# Antibody variants against a Streptomyces anti-sigma factor antagonist

This site on a Streptomyces anti-sigma factor antagonist poses a problem of mixed chemistry. Its strands and adjoining loops expose acidic, basic, aromatic and aliphatic side chains close together, so an antibody must cover the nonpolar surface while leaving charged groups a partner or access to water. All structures here are computed, and every gain, loss or lack of change is a calculated estimate rather than a measurement.

Target sequence: MPPPQLNVYRHDRDTRALITLAGEIDLATAPQVSKALAECLPDGIRSIDVDLTAVTFCGASGLNAFLTAFRLVTDAGMTLRLHYPSQTMARVIEITGTGFLLHPVLTGRARSHRVPVAVGGAL

Starting antibody Fv: VH: QVQLVQSGAEVKKPGASVKVSCKASGYTFTNANIEWVRQAPRQGLEWMGEIRLIVNTARLNQKFKDRVTMTRDTSTSTVYMELSSLRSEDTAVYYCARSEKFTGPDYWGQGTLVTVSS VL: DIVMTQTPLSLSVTPGQPASISCRSSQSLLYSDGRTLLYWYLHKPGQPPQLLIYEASNRESGVPDRFSGSGSGTDFTLKISRVEAEDVGVYYCMQSYQQPHTFGGGTKVEIK

This is the structural model for those sequences.
């Protein structure tokens, strides 16, 4: 059998989860990422940090998994942040305007007053 | 009772390499990272890098990345830091330290003096 | 790199008197989960560094309550309410907000 293309590790401290990814995030493996991030919701986690140091490739399906997870967890009042993307992945994040995955914007007073705007818009 | 025990002092010549060991006990080895910090005589503390033990992957201070290798041996719960192409300014005490997720180092080894002299 | 600036460089303190050490970071150390990733260490002669304060204001287990940390954003303070002889050493602030992790230049505390 071929070896798995992606390994997913989770380490929790209190209500904080570190998700460590190693390998490639493509169409075949992106569901593993989505599952790991979504599983944090019922477990009482309040903040999720994803360590990408050992990620050698992340395609569009991987970026979509992170974007979907970001919406899901922030709607639940949790935080999600990606750390240490490869140079290539960091460039893709810059070009697509998804920098909030690396540097999330701190929430203001009430979320009900927040209007979705383009990245870099006035709040 | 977390404990980090480092290898003994070393004297090296310029151009040589040194490999310092750090044996961890009292916790699950792969649940935390090991950072390396050094202090040259009459100077402050300088971060060299860390190794993420669960994935055996290091992140290094750019200053050292071409000269430093960090490895692990999970069977002995030991981390190694190797510094190559030694120079006299590499004379320092080298510390390993444990860091958990989202924290700075909490437990430190006793330090290893490396002296580089011609 | 985040620059960490400590003041003063040294303190000479009469036993039982308070001491205060400042640390300023070149950018905010406030993490996305609301914690501030700033740490204080004491490096006593002949010993490895010892963690005193984690996340700007939390005292590490076993550290006397005369030590306290405060501050947020970029400005931080370590206070010793009554300095004792065993508090002699060099105090360092350190950030783990981003790599490379960086230390302040240190503050040497001596007994007068």
């Amino acid at each position: 059998m071929p070896p798995p293309q992606l390994n997913v590790y989770r380490h929790d401290r209190d209500t904080r989860a570190l998700i460590t990814l190693a390998g490639e995030i493509d169409l075949a493996t992106a569901p593993q990422v989505s599952k790991a991030l979504a599983e944090c919701l019922p477990d009482g986690i309040r903040s999720i940090d994803v360590d990408l140091t050992a990620v050698t490739f992340c395609g569009a399906s991987g970026l979509n998994a992170f974007l979907t997870a970001f919406r899901l967890v922030t709607d639940a009042g949790m935080t999600l942040r990606l750390h240490y993307p490869s140079q290539t992945m960091a460039r893709v994040i810059e070009i697509t305007g998804t920098g909030f995955l690396l540097h999330p914007v701190l929430t203001g007073r009430a979320r009900s007053h927040r209007v979705p705007v383009a990245v870099g818009g006035a709040l | 009772q977390v404990q980090l025990v480092q290898s003994g002092a070393e004297v090296k010549k310029p151009g040589a390499s040194v490999k310092v060991s750090c044996k961890a006990s009292g916790y699950t080895f792969t649940n935390a990272n090991i950072e390396w910090v050094r202090q040259a005589p009459r100077q402050g503390l300088e971060w060299m890098g860390e190794i993420r033990l669960i994935v055996n992957t290091a992140r290094l201070n750019q200053k050292f990345k071409d000269r430093v290798t960090m490895t692990r041996d999970t069977s002995t719960s030991t981390v190694y830091m190797e510094l190559s192409s030694l120079r006299s300014e590499d004379t320092a005490v080298y510390y390993c330290a444990r860091s958990e997720k989202f924290t700075g180092p909490d437990y430190w080894g006793q330090g290893t003096l490396v002296t580089v002299s011609s | 790199d985040i620059v960490m600036t400590q003041t003063p460089l040294s303190l000479s303190v009469t036993p039982g008197q308070p001491a205060s050490i400042s640390c300023r970071s070149s950018q905010s150390l406030l993490y996305s989960d609301g914690r501030t990733l700033l740490y204080w260490y004491l490096h006593k002669p002949g010993q490895p560094p010892q963690l005193l304060i984690y996340e700007a204001s939390n005292r590490e287990s076993g550290v006397p309550d005369r030590f306290s940390g405060s501050g947020s954003g970029t400005d931080f303070t370590l206070k010793i309410s009554r300095v004792e002889a065993e508090d002699v050493g060099v105090y360092y602030c350190m950030q783990s907000y981003q790599q490379p992790h960086t230390f302040g230049g240190g503050t040497k505390v001596e007994i007068k």

Numbering is sequential along each chain. Antibody residues are labelled heavy-chain or light-chain, and all others belong to the target.

## Round 1

Heavy-chain I to L at position 54 alters a residue lying against target Y9 and T20. Light-chain R to Q at position 35 and E to D at position 55 change residues that, respectively, press on and graze R16.

The variant ranks worse than the starting design. It has no reliable pose, so contacts cannot show which mutation is responsible.

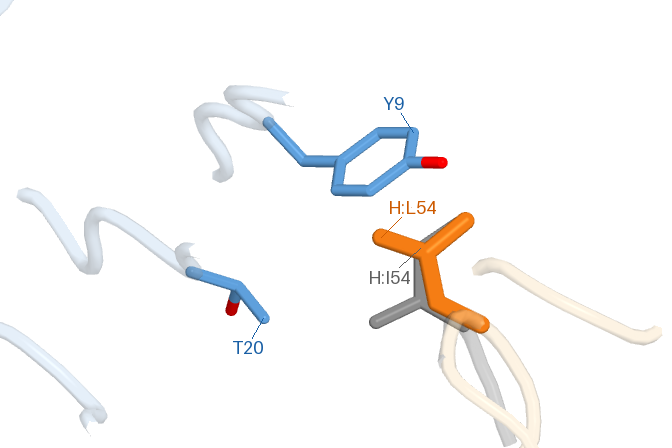
Heavy-chain I to L at position 54, with the old side chain gray, the new one orange, and target Y9 and T20 blue. These views use one predicted model apiece and draw its polar contacts as dashes; the description keeps to bonds found in a majority of the models.

## Round 2

Light-chain R to K at position 35 changes the positive group beside target R16. Light-chain Y to N at position 97 replaces a ring that just reaches R81.

Predicted binding is weaker, and the antibody cannot be placed with confidence. Retaining the positive charge is apparently not enough in this combination.

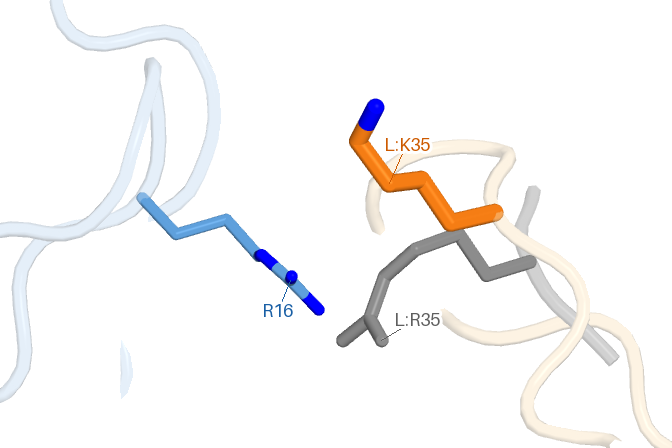
Light-chain R to K at position 35, beside target R16.

## Round 3

Heavy-chain T to E at position 57 changes a contact with target T53. Heavy-chain F to S at position 102 replaces a CDR-H3 ring resting on R16 and D49.

Predicted affinity decreases. No dependable pose emerges, though serine plausibly covers too little of the surface that phenylalanine occupies.

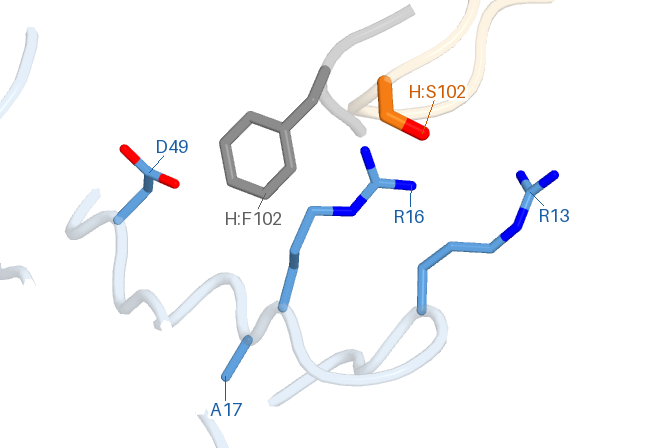
Heavy-chain F to S at position 102, overlaid on the earlier pose near target R13, R16 and D49.

## Round 4

Heavy-chain I to L at position 54 is paired with heavy-chain F to K at position 102. The isoleucine touches target Y9 and T20, and the phenylalanine touches R16 and D49.

This variant is expected to be a weaker binder, leaving the start as the running best. Lysine could in principle pair with D49, but the model is too uncertain to support that interaction.

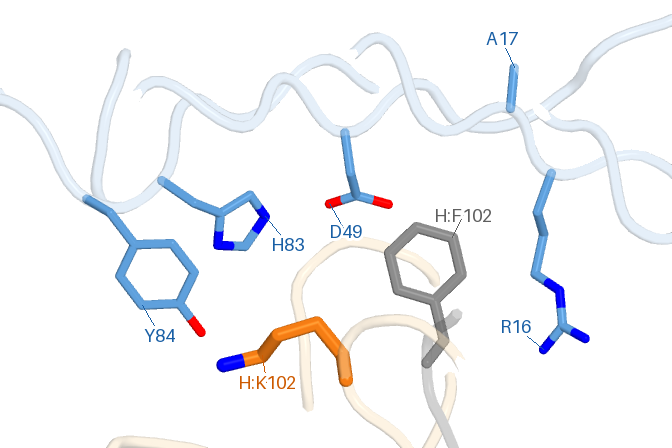
Heavy-chain F to K at position 102, overlaid on the earlier pose near target R16, D49, H83 and Y84.

## Round 5

Heavy-chain N to D at position 31 adds a charge to a residue touching target H11. Light-chain Y to A at position 97 removes the ring that grazes R81.

The pair ranks better, and both mutations enter the running best. In a shifted pose, the aspartate stays against H11 while the alanine brushes A118, G120 and G121. Heavy-chain V55 gains A22, and heavy-chain K101 gains H11. Either an acid beside histidine or the adjusted packing may explain the benefit.

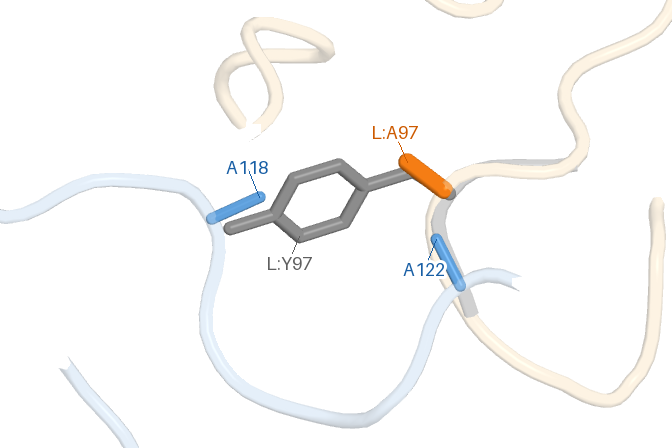
Light-chain Y to A at position 97 near target A118 and A122, with the old binder overlaid on the new pose.

## Round 6

Heavy-chain R to L at position 52 replaces the salt-bridge partner of target D51. Light-chain A to Y at position 97 enlarges a residue skimming A118, G120 and G121.

Predicted affinity is essentially unchanged, and neither mutation is kept. The pose moves, with leucine against T53 and tyrosine just reaching R81. Heavy-chain K101 loses H11, and light-chain E55 loses a salt bridge with R16. The bridge to D51 seems dispensable, although opposing effects could be cancelling.

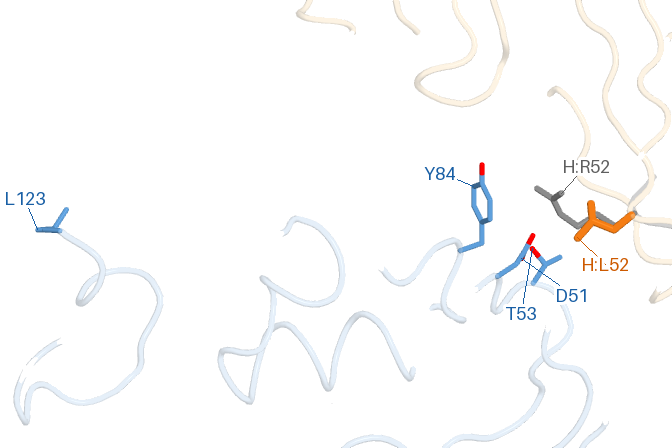
Heavy-chain R to L at position 52, near target D51, T53 and Y84.

## Round 7

Heavy-chain R to L at position 52 now accompanies heavy-chain I to L at position 54. The arginine pairs with target D51, and the isoleucine meets Y9 and T20.

Predicted binding is weaker, with no trustworthy pose. Since the first mutation is tolerated in round 6, suspicion falls on the second, whose different branching may fit poorly.

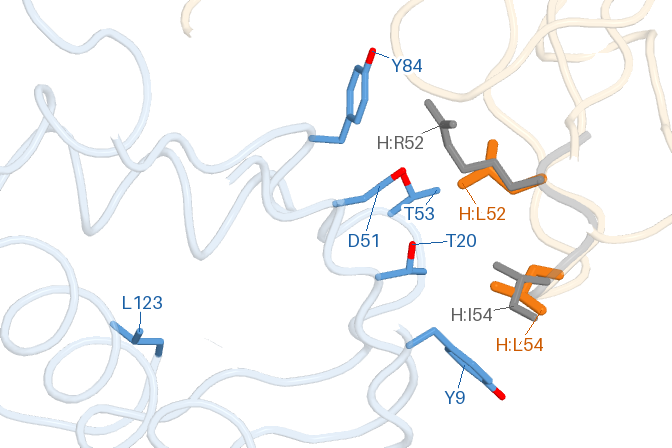
Heavy-chain R to L at position 52 and I to L at position 54, near target Y9, T20, D51 and T53.

## Round 8

Heavy-chain R to I at position 52 again replaces the partner of target D51. Heavy-chain T to D at position 103 changes a residue in marginal contact with R13.

Predicted affinity increases, and both mutations carry forward. As the pose shifts, isoleucine settles on T53 and aspartate forms a salt bridge with R13. That charge pair is a likely contributor, though neither mutation is tested alone.

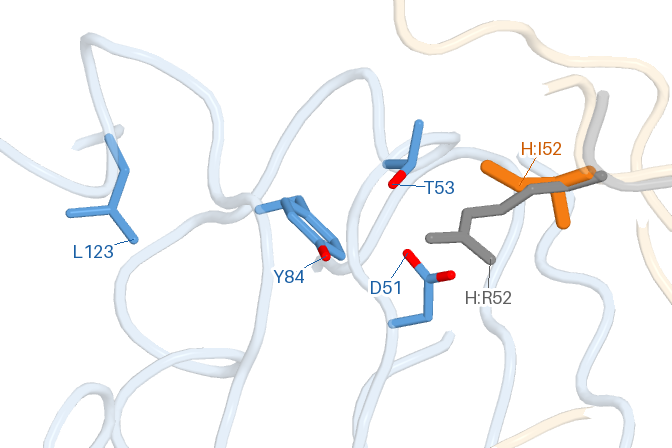
Heavy-chain R to I at position 52, near target D51, T53 and Y84.

## Round 9

The heavy-chain mutations are D to L at position 31 and I to R at position 52, where the old residues touch target H11 and T53, respectively. Light-chain E to D at position 55 shortens an acid grazing R16.

The variant ranks far worse and has no reliable placement. Losing the acid beside H11 and restoring a bulky arginine may both cost, but no contacts confirm this.

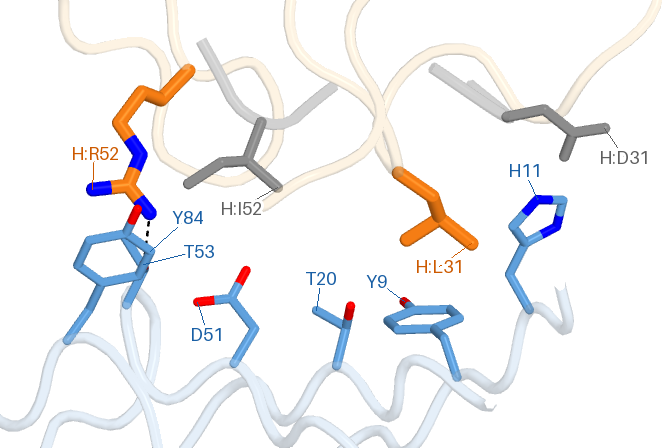
Heavy-chain I to R at position 52 and D to L at position 31, near target H11, D51 and T53.

## Round 10

Heavy-chain D to H at position 31 and I to R at position 52 alter the same contacts with target H11 and T53. Heavy-chain V to I at position 55 enlarges a residue among Y9, T20, A22 and A54.

Predicted binding is much weaker, and the pose is unresolved. As in round 9, the aspartate goes and the arginine returns, which suggests a shared cause.

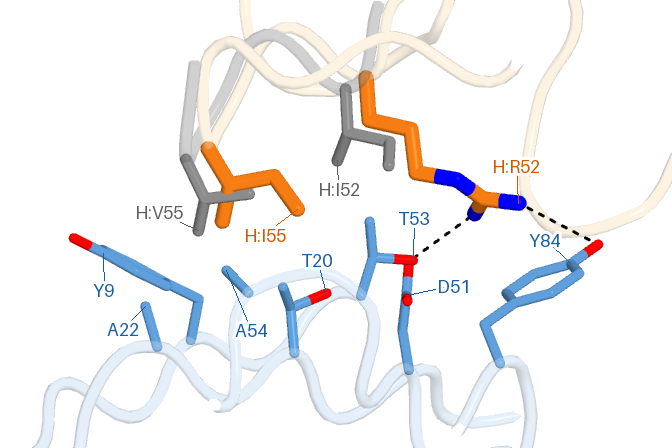
Heavy-chain V to I at position 55 and I to R at position 52, near target Y9, T20, D51 and T53.

## Round 11

Heavy-chain V to I at position 55 revisits the contact with target Y9, T20, A22 and A54. Heavy-chain K to S at position 101 shortens a residue touching H11 and L18. Light-chain A to Y at position 97 replaces one with no consistent partner.

This variant is expected to be a stronger binder and becomes the running best. Isoleucine retains Y9, T20 and A54, and serine retains L18, while heavy-chain I52 leaves T53. Tyrosine lies against H103 and makes a backbone hydrogen bond with it. Light-chain Q98 gains a hydrogen bond to the L106 backbone, and light-chain Q99 one to Y84. The added light-chain bonding may account for the gain, but the three mutations cannot be separated.

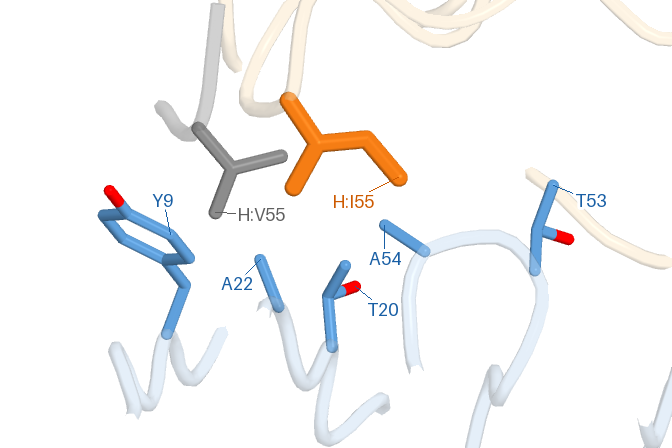
Heavy-chain V to I at position 55, among target Y9, T20, A22 and A54.

## Round 12

Heavy-chain I to F at position 54 puts a ring where isoleucine meets target Y9 and T20. Light-chain R to N at position 35 removes the like charge resting against R16.

Predicted affinity decreases sharply. Phenylalanine keeps only Y9, heavy-chain I55 loses Y9, and asparagine finds no stable partner. The ring may disrupt its neighbour's packing, and the arginine's contact may be worth more than any repulsion it causes.

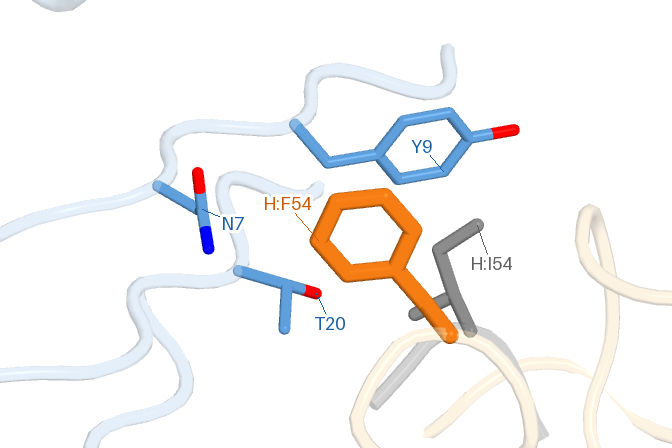
Heavy-chain I to F at position 54, near target N7, Y9 and T20.

## Round 13

Heavy-chain E to I at position 100 replaces an acid that hydrogen-bonds to target H11 and lies against R13. Light-chain D to G at position 33 removes an acid touching S47 and close to D49.

The combination ranks far worse. In the shifted pose, isoleucine touches H11 without a hydrogen bond, and glycine only skims T79. Heavy-chain D31 loses H11, and light-chain Q98 loses its bond to L106. A nonpolar side chain probably suits the H11 and R13 patch poorly, and glycine may also loosen CDR-L1.

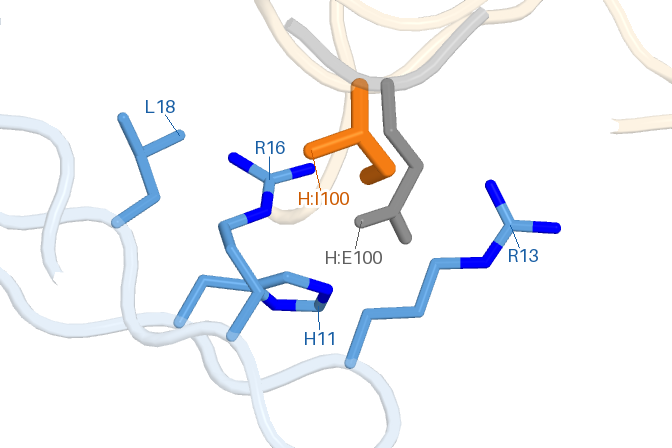
Heavy-chain E to I at position 100, near target H11, R13, R16 and L18.

## Round 14

Light-chain Y to K at position 31 replaces a ring that hydrogen-bonds to target D49 and H83 and also contacts R81 and H103. Light-chain R to Y at position 35 changes the residue against R16.

Predicted binding is weaker. Lysine forms a salt bridge with D49, but the pose moves and the new tyrosine merely brushes T15 and R111. Heavy-chain D103 loses a bridge to R16, and light-chain Y97 its bond to H103. One new charge pair seems unable to replace this wider network.

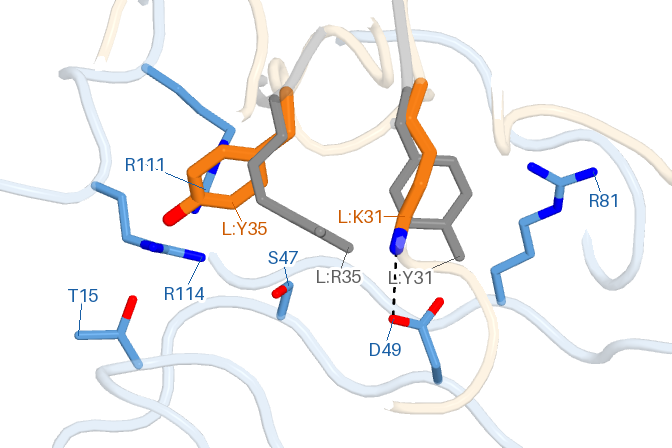
Light-chain Y to K at position 31 and R to Y at position 35 near target T15, D49, R81 and R111, with the old binder overlaid on the new pose.

## Round 15

Heavy-chain T to V at position 57 swaps a hydroxyl for a methyl beside target T53. Light-chain Y to V at position 97 replaces the ring on H103.

The variant ranks worse. The heavy-chain valine keeps T53, whereas the light-chain valine has no lasting contact. Light-chain Y31 also loses H103, heavy-chain R59 loses its packing against T53, and heavy-chain D103 loses its bridge to R16. Reduced coverage of H103 is a plausible cause.

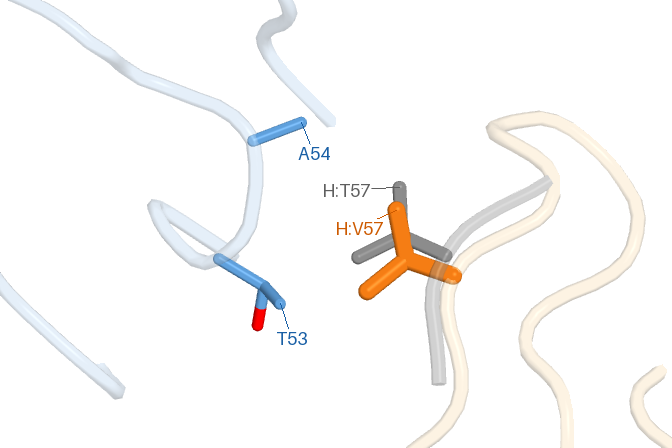
Heavy-chain T to V at position 57, beside target T53 and A54.

## Round 16

Heavy-chain I to L at position 55 changes the branching against target Y9, T20 and A54. Light-chain E to Y at position 55 replaces the acid grazing R16.

The result is expected to be a much weaker binder, so the running best stands. Leucine keeps the same partners, and tyrosine just reaches R13. However, the pose shifts, heavy-chain T57 and heavy-chain R59 lose their packing against T53, and heavy-chain D103 loses its bridge to R16. Either mutation could drive this rearrangement.

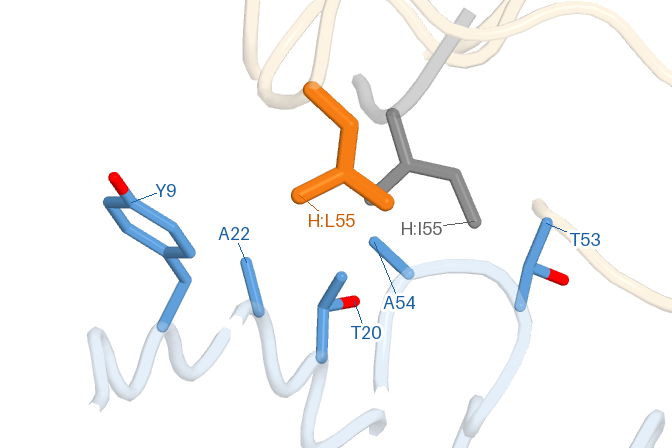
Heavy-chain I to L at position 55, among target Y9, T20, A22 and A54.

## The best design and what the predictions favor

The round 11 variant is the best overall and ranks far better than the start, with a confidently modelled interface. Its net mutations are all heavy-chain: N to D at position 31, R to I at position 52, V to I at position 55, K to S at position 101, and T to D at position 103.

Final sequence: VH: QVQLVQSGAEVKKPGASVKVSCKASGYTFTDANIEWVRQAPRQGLEWMGEIILIINTARLNQKFKDRVTMTRDTSTSTVYMELSSLRSEDTAVYYCARSESFDGPDYWGQGTLVTVSS VL: DIVMTQTPLSLSVTPGQPASISCRSSQSLLYSDGRTLLYWYLHKPGQPPQLLIYEASNRESGVPDRFSGSGSGTDFTLKISRVEAEDVGVYYCMQSYQQPHTFGGGTKVEIK

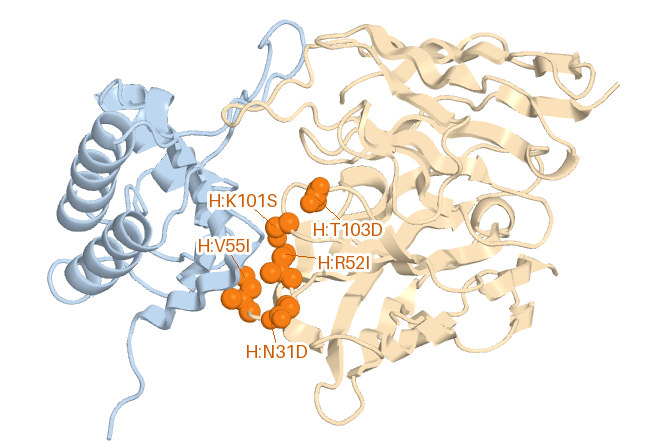
The final complex, with the target pale blue, the binder pale orange, and side chains that differ from the start as orange spheres.

The predictions favor acids facing the target's histidine and arginine patch: heavy-chain D31 and heavy-chain E100 at H11, and heavy-chain D103 bridging R13 and R16. Against Y9 and T20 they favor beta-branched aliphatic residues, with isoleucine at heavy-chain positions 54 and 55. Heavy-chain T57 covers T53, and heavy-chain R59 pairs with D51, so heavy-chain position 52 appears not to need arginine.

Aromatic rings carry much of the remaining interface. Heavy-chain F102 spans L18, D49, H83 and Y84, light-chain Y31 hydrogen-bonds to D49 and H83, and light-chain Y97 seems useful once it reaches H103.

The predictions disfavor replacing those rings in this pose, removing the acids at H11, placing leucine at heavy-chain position 54 or 55, or placing phenylalanine at heavy-chain position 54. Every variant replacing light-chain E55 or light-chain R35 also ranks worse, despite the latter's like charge with R16. Because the mutations always come in combination, each of these preferences remains an inference.